# Designing a minibinder for a plant serine hydrolase domain

The target is a serine hydrolase domain-containing protein from flowering plants, possibly just one domain of it. Its site is a largely hydrophobic stretch of strands bordered by helices and loops. The 85-residue starting binder meets it mainly with its first strand and two helices.

Target sequence: MVRRGPFDGLFGFSQGALLSAALVGLQQQGLALNMVPRVKFVMTISGAKIQSPALAAKAYANKINCTSLHFIGDGDFVKAHGEELADSFVDPLVIRHPAGHTVPRLDEKGLQAMLSFLDKIESGLARD

Starting binder: MEEEPIRSFVFIIRREPTTPEEQRELIKELADLFGNPSLYAVIDVKNYEELAEFFQIALEFMLERKGGLTEEDVKEIEERAKKRQ

A model of the two together, with the target as the first chain:
């Protein structure tokens, strides 16, 4: 018997963000991670929807009801991919920053968004 | 100017301790679905204070490493997050 315990969240960066979001979407559809409790949060940095049409159709069949925080660089030439990803989640939190396809330095607005994200995660766990 | 490697990570964050066997099994499930088992790391945190520290420290390391992290970097991030609780 494999002990899975509560599965708290995923934190993905670039291609990892793409996979993290797709994984949560697939779990919501009953197509992956079926032996693991519902993932309670996801954080993406410079993310995008998975490119496989078959997986994307399944992962993003419905808006993903998972607490999410998305970092999107205003200087990133493919920032629209991150915006499309965030729009696939219910009530996403978005941190925009002036840099490109990279990890941002948190300013005061970014820190406040992170604190709101942590508060949402804690509230969600109280309901579970 | 040197070419910057593009590196990707998925941190699987757990509030319960996991054994190495449990971690391997979880990573195998993800790799069977998406490939590339080296993308995944399981991070055990005890509470939301450790989680907040982990996020902050991880973002700082990723900024210094320009997004790329080694397994040693991940161990260091996790260790620092636990020491600050």
């Amino acid at each position: 018997m494999v002990r899975r315990g509560p599965f708290d969240g995923l934190f993905g960066f670039s291609q990892g963000a793409l996979l993290s979001a797709a994984l949560v979407g697939l779990q919501q559809q009953g197509l992956a991670l079926n032996m693991v409790p519902r993932v309670k949060f996801v954080m993406t940095i410079s993310g995008a929807k998975i490119q496989s049409p078959a997986l994307a159709a399944k992962a993003y069949a419905n808006k993903i009801n998972c607490t999410s925080l998305h970092f999107i660089g205003d200087g990133d030439f493919v920032k629209a991919h991150g915006e499309e990803l965030a729009d696939s989640f219910v009530d996403p939190l978005v941190i925009r920053h002036p840099a490109g396809h990279t990890v941002p330095r948190l300013d005061e607005k970014g820190l406040q968004a992170m604190l709101s994200f942590l508060d949402k995660i804690e509230s969600g766990l109280a309901r579970d | 100017m040197e070419e910057e490697p593009i590196r990707s990570f998925v941190f699987i964050i757990r509030r319960e301790p996991t054994t190495p066997e449990e971690q391997r099994e979880l990573i195998k499930e993800l790799a069977d679905l998406f490939g590339n088992p080296s993308l995944y790391a399981v991070i055990d945190v005890k509470n939301y204070e450790e989680l907040a520290e982990f996020f902050q420290i991880a973002l700082e390391f990723m900024l210094e490493r320009k997004g790329g992290l080694t397994e040693e970097d991940v161990k260091e991030i996790e260790e620092r997050a636990k020491k600050r609780q």

All structures here are computed, and the effect of each change is inferred from those predictions rather than measured. Changes are always to the binder, and each candidate is compared with the parent sequence, the best design so far.

1. How do Arg15 to Ile and Glu25 to Leu look for binding? Unremarkable, with predicted binding about the same. In the loop after the first strand, Ile15 gives up a salt bridge to target Asp8 but keeps the backbone hydrogen bond. In the first helix, position 25 loses touch with target Val2. Neither contact seems essential, and the parent sequence stays.

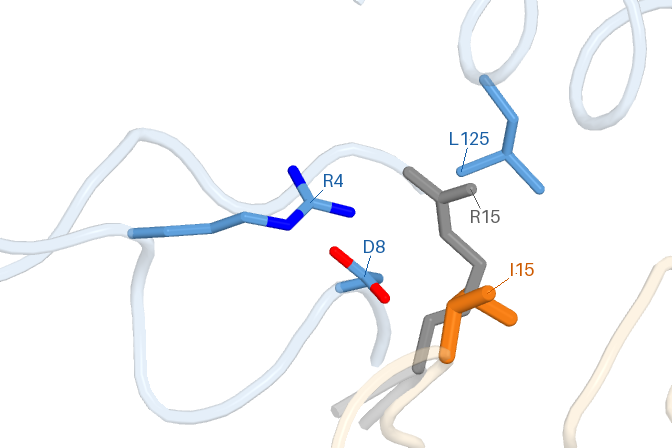
Arg15 to Ile near target Arg4, Asp8 and Leu125, with the old side chain gray, the new one orange and the target's residues blue. Each close-up shows one of several predicted models, with close polar atoms joined by dashes; the description keeps to bonds found in a majority of the models.

2. Is the Glu29 to Tyr candidate worse at binding than the parent sequence? No, it is predicted to be better. This first-helix position keeps its packing and hydrogen bond with target Leu33 and now also reaches target Met35. An aromatic ring probably covers this greasy loop better than a carboxylate. The change is kept.

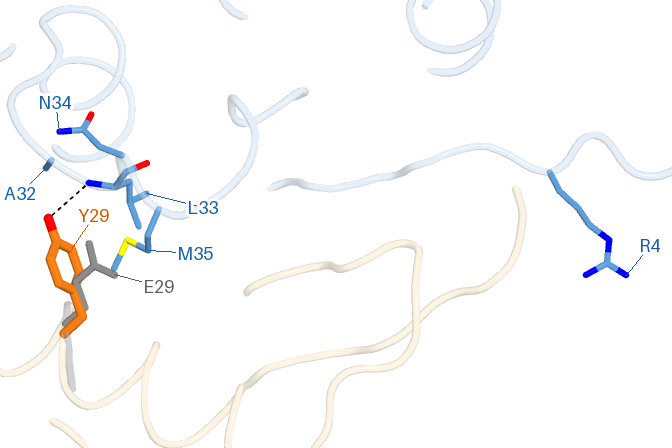
Glu29 to Tyr beside target Ala32, Leu33 and Met35.

3. How does Leu39 to Arg rate for binding? Neutral, by prediction. On the second strand, leucine only grazes target Leu19, whereas arginine rests against it. The charge finds no partner, and the change is dropped.

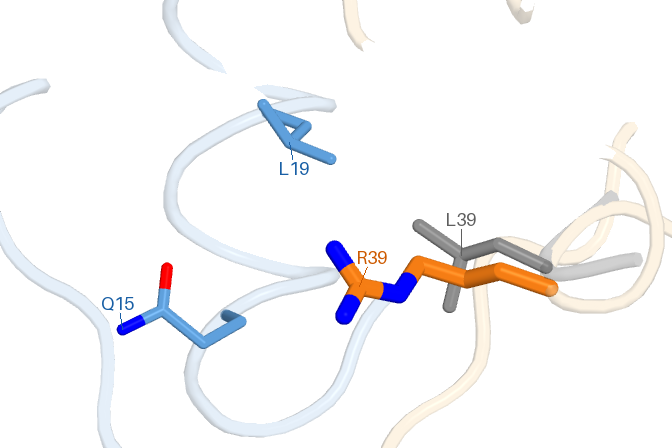
Leu39 to Arg near target Gln15 and Leu19.

4. Do Ile12 to Leu and Phe55 to Val disrupt association with the target? No, the model suggests they promote it. On the first strand, Leu12 adds target Phe7 to its contact with target Leu10. In the second helix, Val55 retains target Phe11, Met43 and Met114 but releases Phe41 and Leu118. A smaller side chain may sit more easily among these bulky residues, though either change could be responsible. Both carry forward.

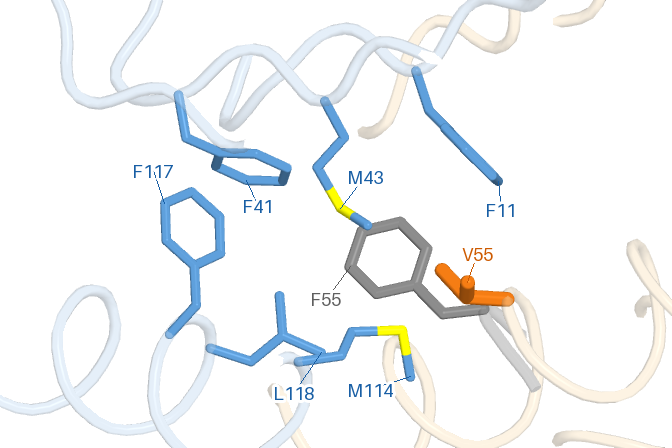
Phe55 to Val among target Phe11, Phe41, Met43, Met114 and Leu118.

5. Should Ile6 to Met be avoided? Not necessarily, as its predicted effect is neutral. Isoleucine, in the loop before the first strand, touches target Phe13, while methionine finds no lasting partner. That contact appears dispensable. The parent sequence stays.

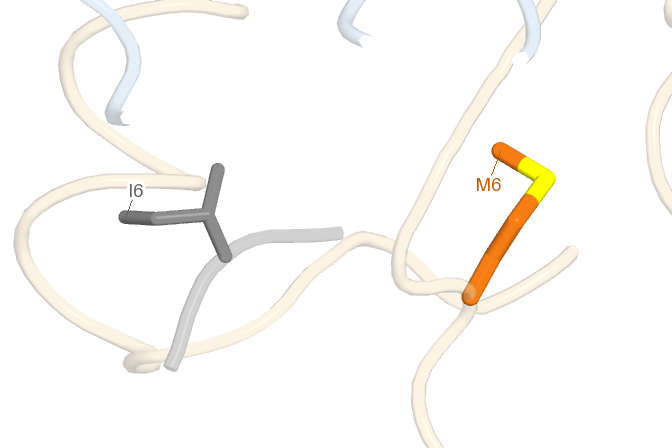
Ile6 to Met, with the old binder laid onto the new pose and no target residue near enough to draw.

6. Do Phe9 to Arg, Phe11 to Ser and Glu49 to Asp compromise recognition of the target? Yes, predicted recognition is severely compromised, and the model cannot place the binder reliably. Both phenylalanines belong to the first strand, which pairs with the target's backbone, and their rings lie against target Phe11 or Phe13. Glu49, in the second helix, merely brushes target Glu122. Replacing the rings with polar groups is the likelier cause, and all three changes are discarded.

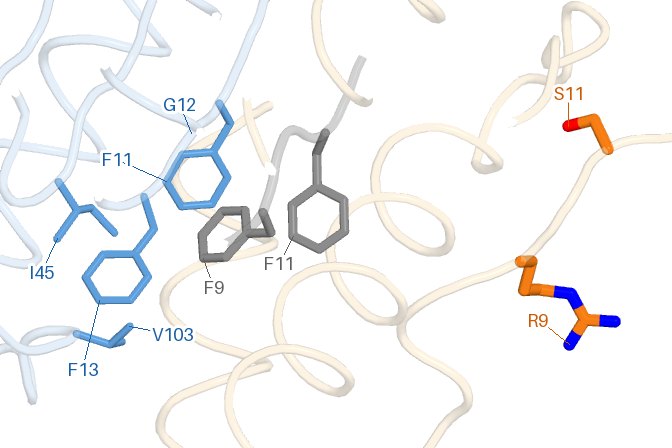
Phe9 to Arg and Phe11 to Ser, laid onto the earlier design's pose near target Phe11, Gly12 and Phe13.

7. How does Ile6 to Gln look for binding? Unremarkable, with little predicted difference. Glutamine touches target Phe13 as isoleucine does. Together with the methionine result, this suggests a tolerant position. Ile6 stays.

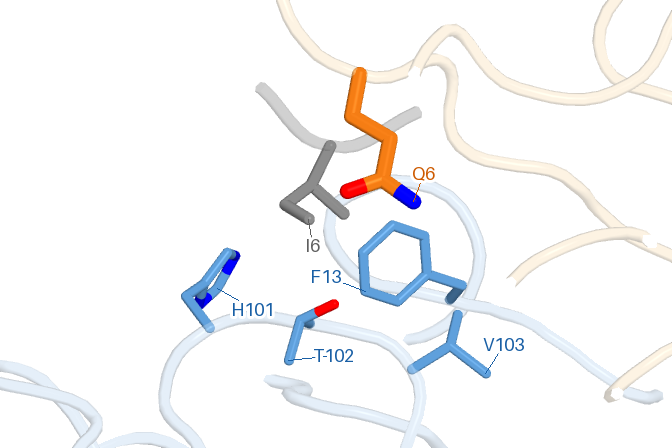
Ile6 to Gln near target Phe13, His101, Thr102 and Val103.

8. Is the candidate with Ile6 to Thr, Ile13 to Leu and Phe34 to Leu worse at binding? Yes, it is predicted to be worse. Thr6 loses target Phe13, but so does the harmless methionine. On the first strand, Leu13 keeps its backbone pairing and adds packing with target Gly9 and Phe11. In the first helix, Leu34 still meets target Leu19 and Leu23. The contacts do not explain the decline, and nothing is kept.

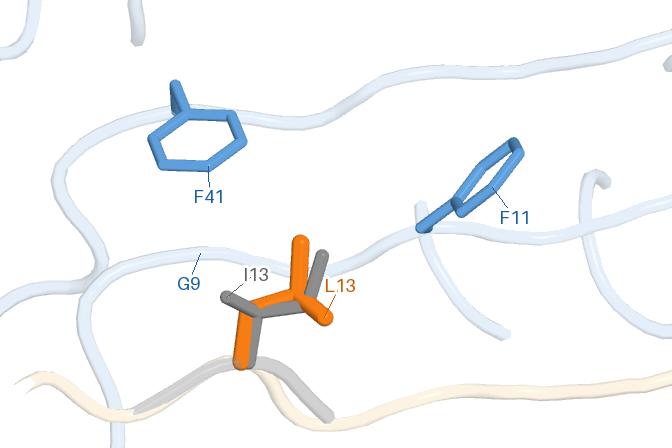
Ile13 to Leu beside target Gly9, Phe11 and Phe41.

9. How does Phe9 to Ser rate for binding? Harmful, the model predicts. The backbone hydrogen bond to target Phe13 survives, but packing against target Phe11, Gly12 and Phe13 disappears. Since this change stands alone, it suggests that the ring supplies something strand pairing cannot. Phe9 stays.

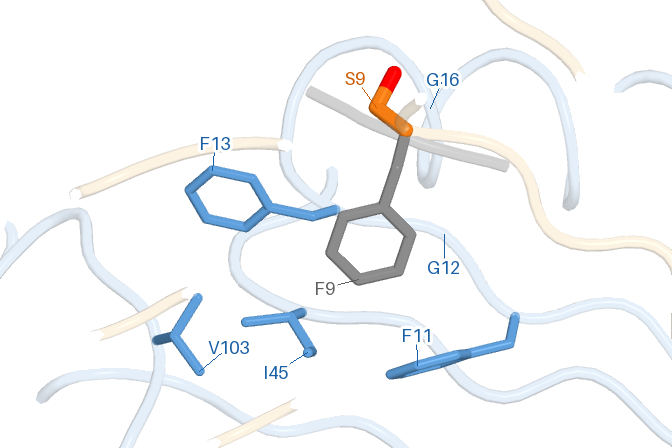
Phe9 to Ser near target Phe11, Gly12 and Phe13.

10. Do Phe9 to Val, Phe34 to Val and Tyr40 to Ser disrupt association? Yes, predicted association is badly disrupted. Val9, though hydrophobic, keeps only the backbone bond. Val34 holds target Leu19 but loses Leu23, and Ser40, on the second strand, loses a faint contact with target Leu19. Removing three rings probably leaves too much nonpolar surface uncovered. The parent sequence stays.

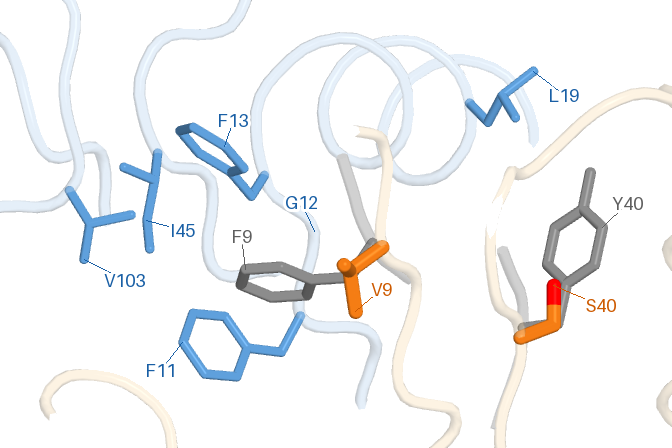
Phe9 to Val and Tyr40 to Ser, with target Phe11, Gly12, Phe13 and Leu19.

11. Should Arg7 to Gln together with Tyr40 to His be avoided? Yes, predicted binding drops. Before and after, loop position 7 only skims target Phe13, and position 40 only skims target Leu19. Farther away, the binder's Arg15 loses its backbone hydrogen bond to target Asp8, so the cause may be indirect. Neither change is kept.

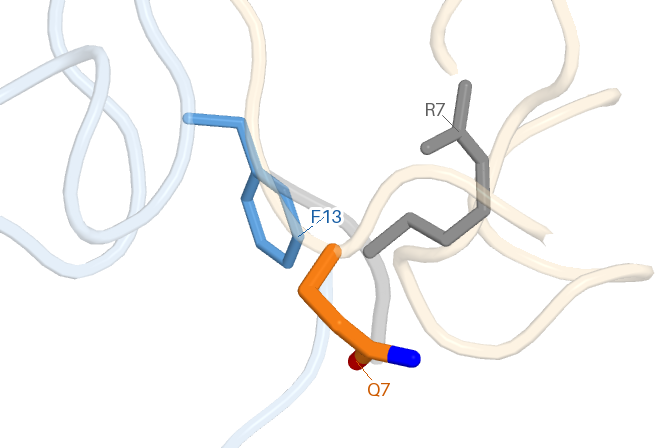
Arg7 to Gln near target Phe13.

12. Do Arg15 to Tyr and Leu63 to Tyr compromise recognition? Yes, according to the model. Tyr15 trades the salt bridge with target Asp8 for packing against target Leu125. In the second helix, Tyr63 keeps target Arg105 but loses Val103. The first candidate sheds the same salt bridge without apparent cost, so suspicion leans toward position 63 or the bulk of the new rings. Both changes are dropped.

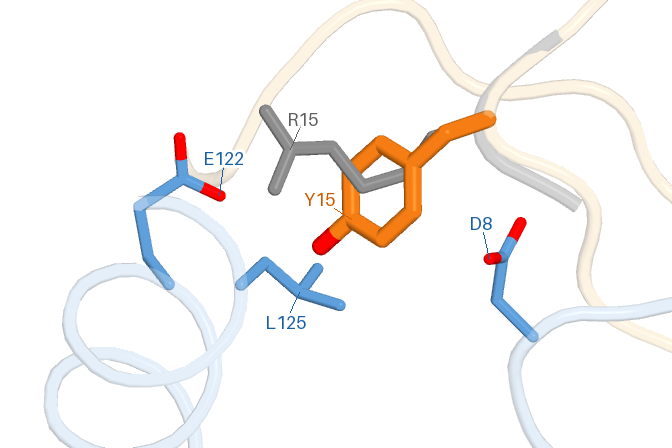
Arg15 to Tyr near target Asp8, Glu122 and Leu125.

13. How do Arg15 to Asn, Tyr48 to Ile and Gly67 to Asn look for binding? Promising, as predicted binding improves. Asn15 packs against target Pro6 and Phe7 and hydrogen-bonds to the latter's backbone, while the binder's Arg14 takes over the salt bridge to target Asp8. In the second helix, Ile48 adds target Phe7 and Leu118 to its partners. In the loop beyond, glycine makes no steady contact, but Asn67 touches target Phe13 and hydrogen-bonds to target Thr102 and the backbone of Val103. Short amides plausibly suit these loops, although no change can be credited alone. All three carry forward.

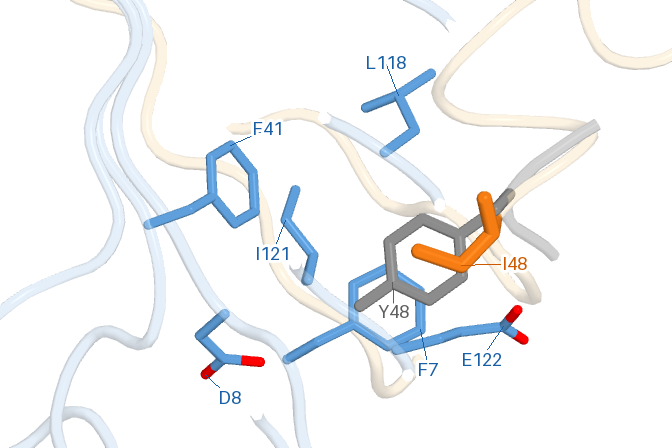
Tyr48 to Ile among target Phe7, Leu118, Ile121 and Glu122.

14. Is the candidate with Arg14 to Ile and Leu51 to Arg worse at binding? Yes, it is predicted to be far worse, with no dependable placement on the target. Ile14, ending the first strand, cannot form the salt bridge to target Asp8. Arg51 puts a charge where the second helix rests on target Phe41 and Leu118. Burying that charge is probably costly, but the two effects cannot be separated. The parent sequence stays.

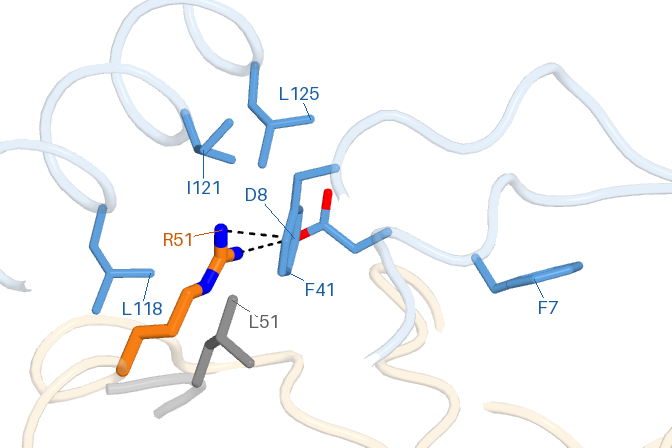
Leu51 to Arg near target Phe7, Phe41, Leu118 and Ile121.

15. How do Ser8 to Asp and Ala52 to Arg rate for binding? Neutral, in the model. On the first strand, Asp8 keeps a hydrogen bond to the backbone of target Gly16 and adds packing with target Phe13 and Gln15. In the second helix, Arg52 turns light contact into packing against target Leu115 and Leu118, plus a salt bridge with target Asp119. The binder's Asn67 loses target Thr102, perhaps offsetting these gains. Neither change is kept.

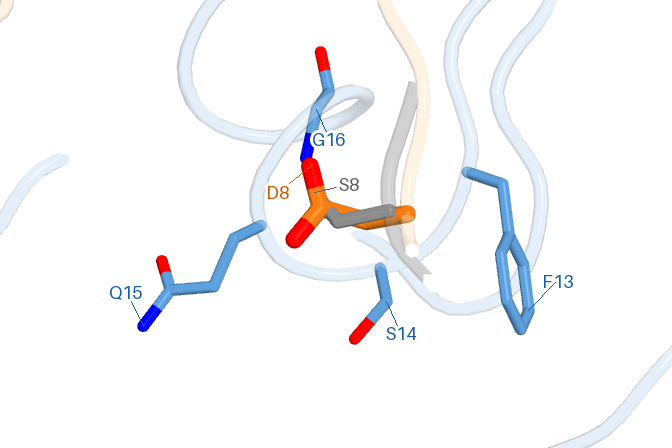
Ser8 to Asp beside target Phe13, Ser14, Gln15 and Gly16.

16. Do Ser38 to Thr and Leu59 to Met disrupt association? No, they are predicted to promote it. Loop position 38 stays peripheral, grazing target Gly16 and now Leu19. In the second helix, Met59 keeps target Leu106 and exchanges Val103 for Phe71. Flexible methionine may fit this hydrophobic patch better, though its share of the gain is unknown. Both changes carry forward.

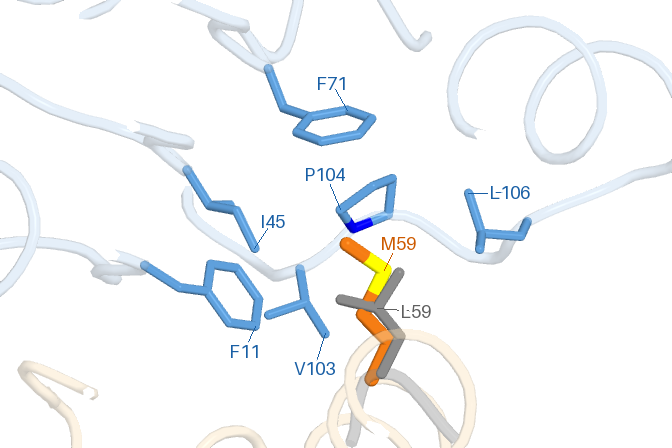
Leu59 to Met among target Phe71, Val103 and Leu106.

17. Should Asn15 to Ser together with Ile48 to Tyr be avoided? Yes, predicted binding falls. Ser15 hydrogen-bonds to target Asp8 but lets go of Pro6 and Phe7. Tyr48, the starting residue, gains a hydrogen bond to the backbone of target Leu115, yet it too loses target Phe7. The new polar contacts apparently do not make up for leaving that ring. Both changes are dropped.

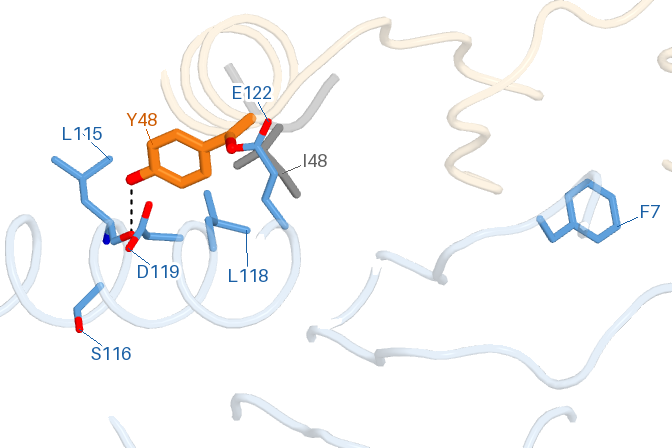
Ile48 to Tyr near target Phe7, Leu115, Leu118, Asp119 and Glu122.

The best design overall is candidate 16, which has a confidently modelled interface and is predicted to bind far better than the start. It carries Leu12, Asn15, Tyr29, Thr38, Ile48, Val55, Met59 and Asn67.

Final binder: MEEEPIRSFVFLIRNEPTTPEEQRELIKYLADLFGNPTLYAVIDVKNIEELAEFVQIAMEFMLERKNGLTEEDVKEIEERAKKRQ

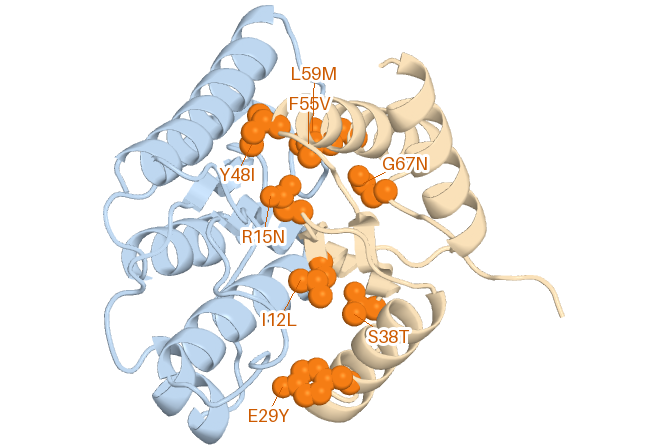
The final complex, with the target pale blue, the binder pale orange and the side chains that differ from the start as orange spheres.

For this target, the predictions favor a binder strand paired with the target's backbone from Gly9 to Phe13, with an aromatic ring at binder position 9 and probably at 11. They favor aliphatic side chains along the second helix, at 48, 51, 55, 59 and 63, covering the target's surface from Phe7 and Phe41 to Phe71 and Val103. In the first helix, Tyr29 suits target Leu33 and Met35, while Phe34 covers target Leu19 and Leu23. At the edges, the favored design uses Asn15 and Asn67 to hydrogen-bond with target loops and Arg14 to pair with target Asp8. Binder positions 6 and 39 appear tolerant.

The predictions argue against shrinking the binder's Phe9, removing several interface rings at once and, less certainly, placing a charge at position 51. Extra contacts alone do not guarantee better predicted binding.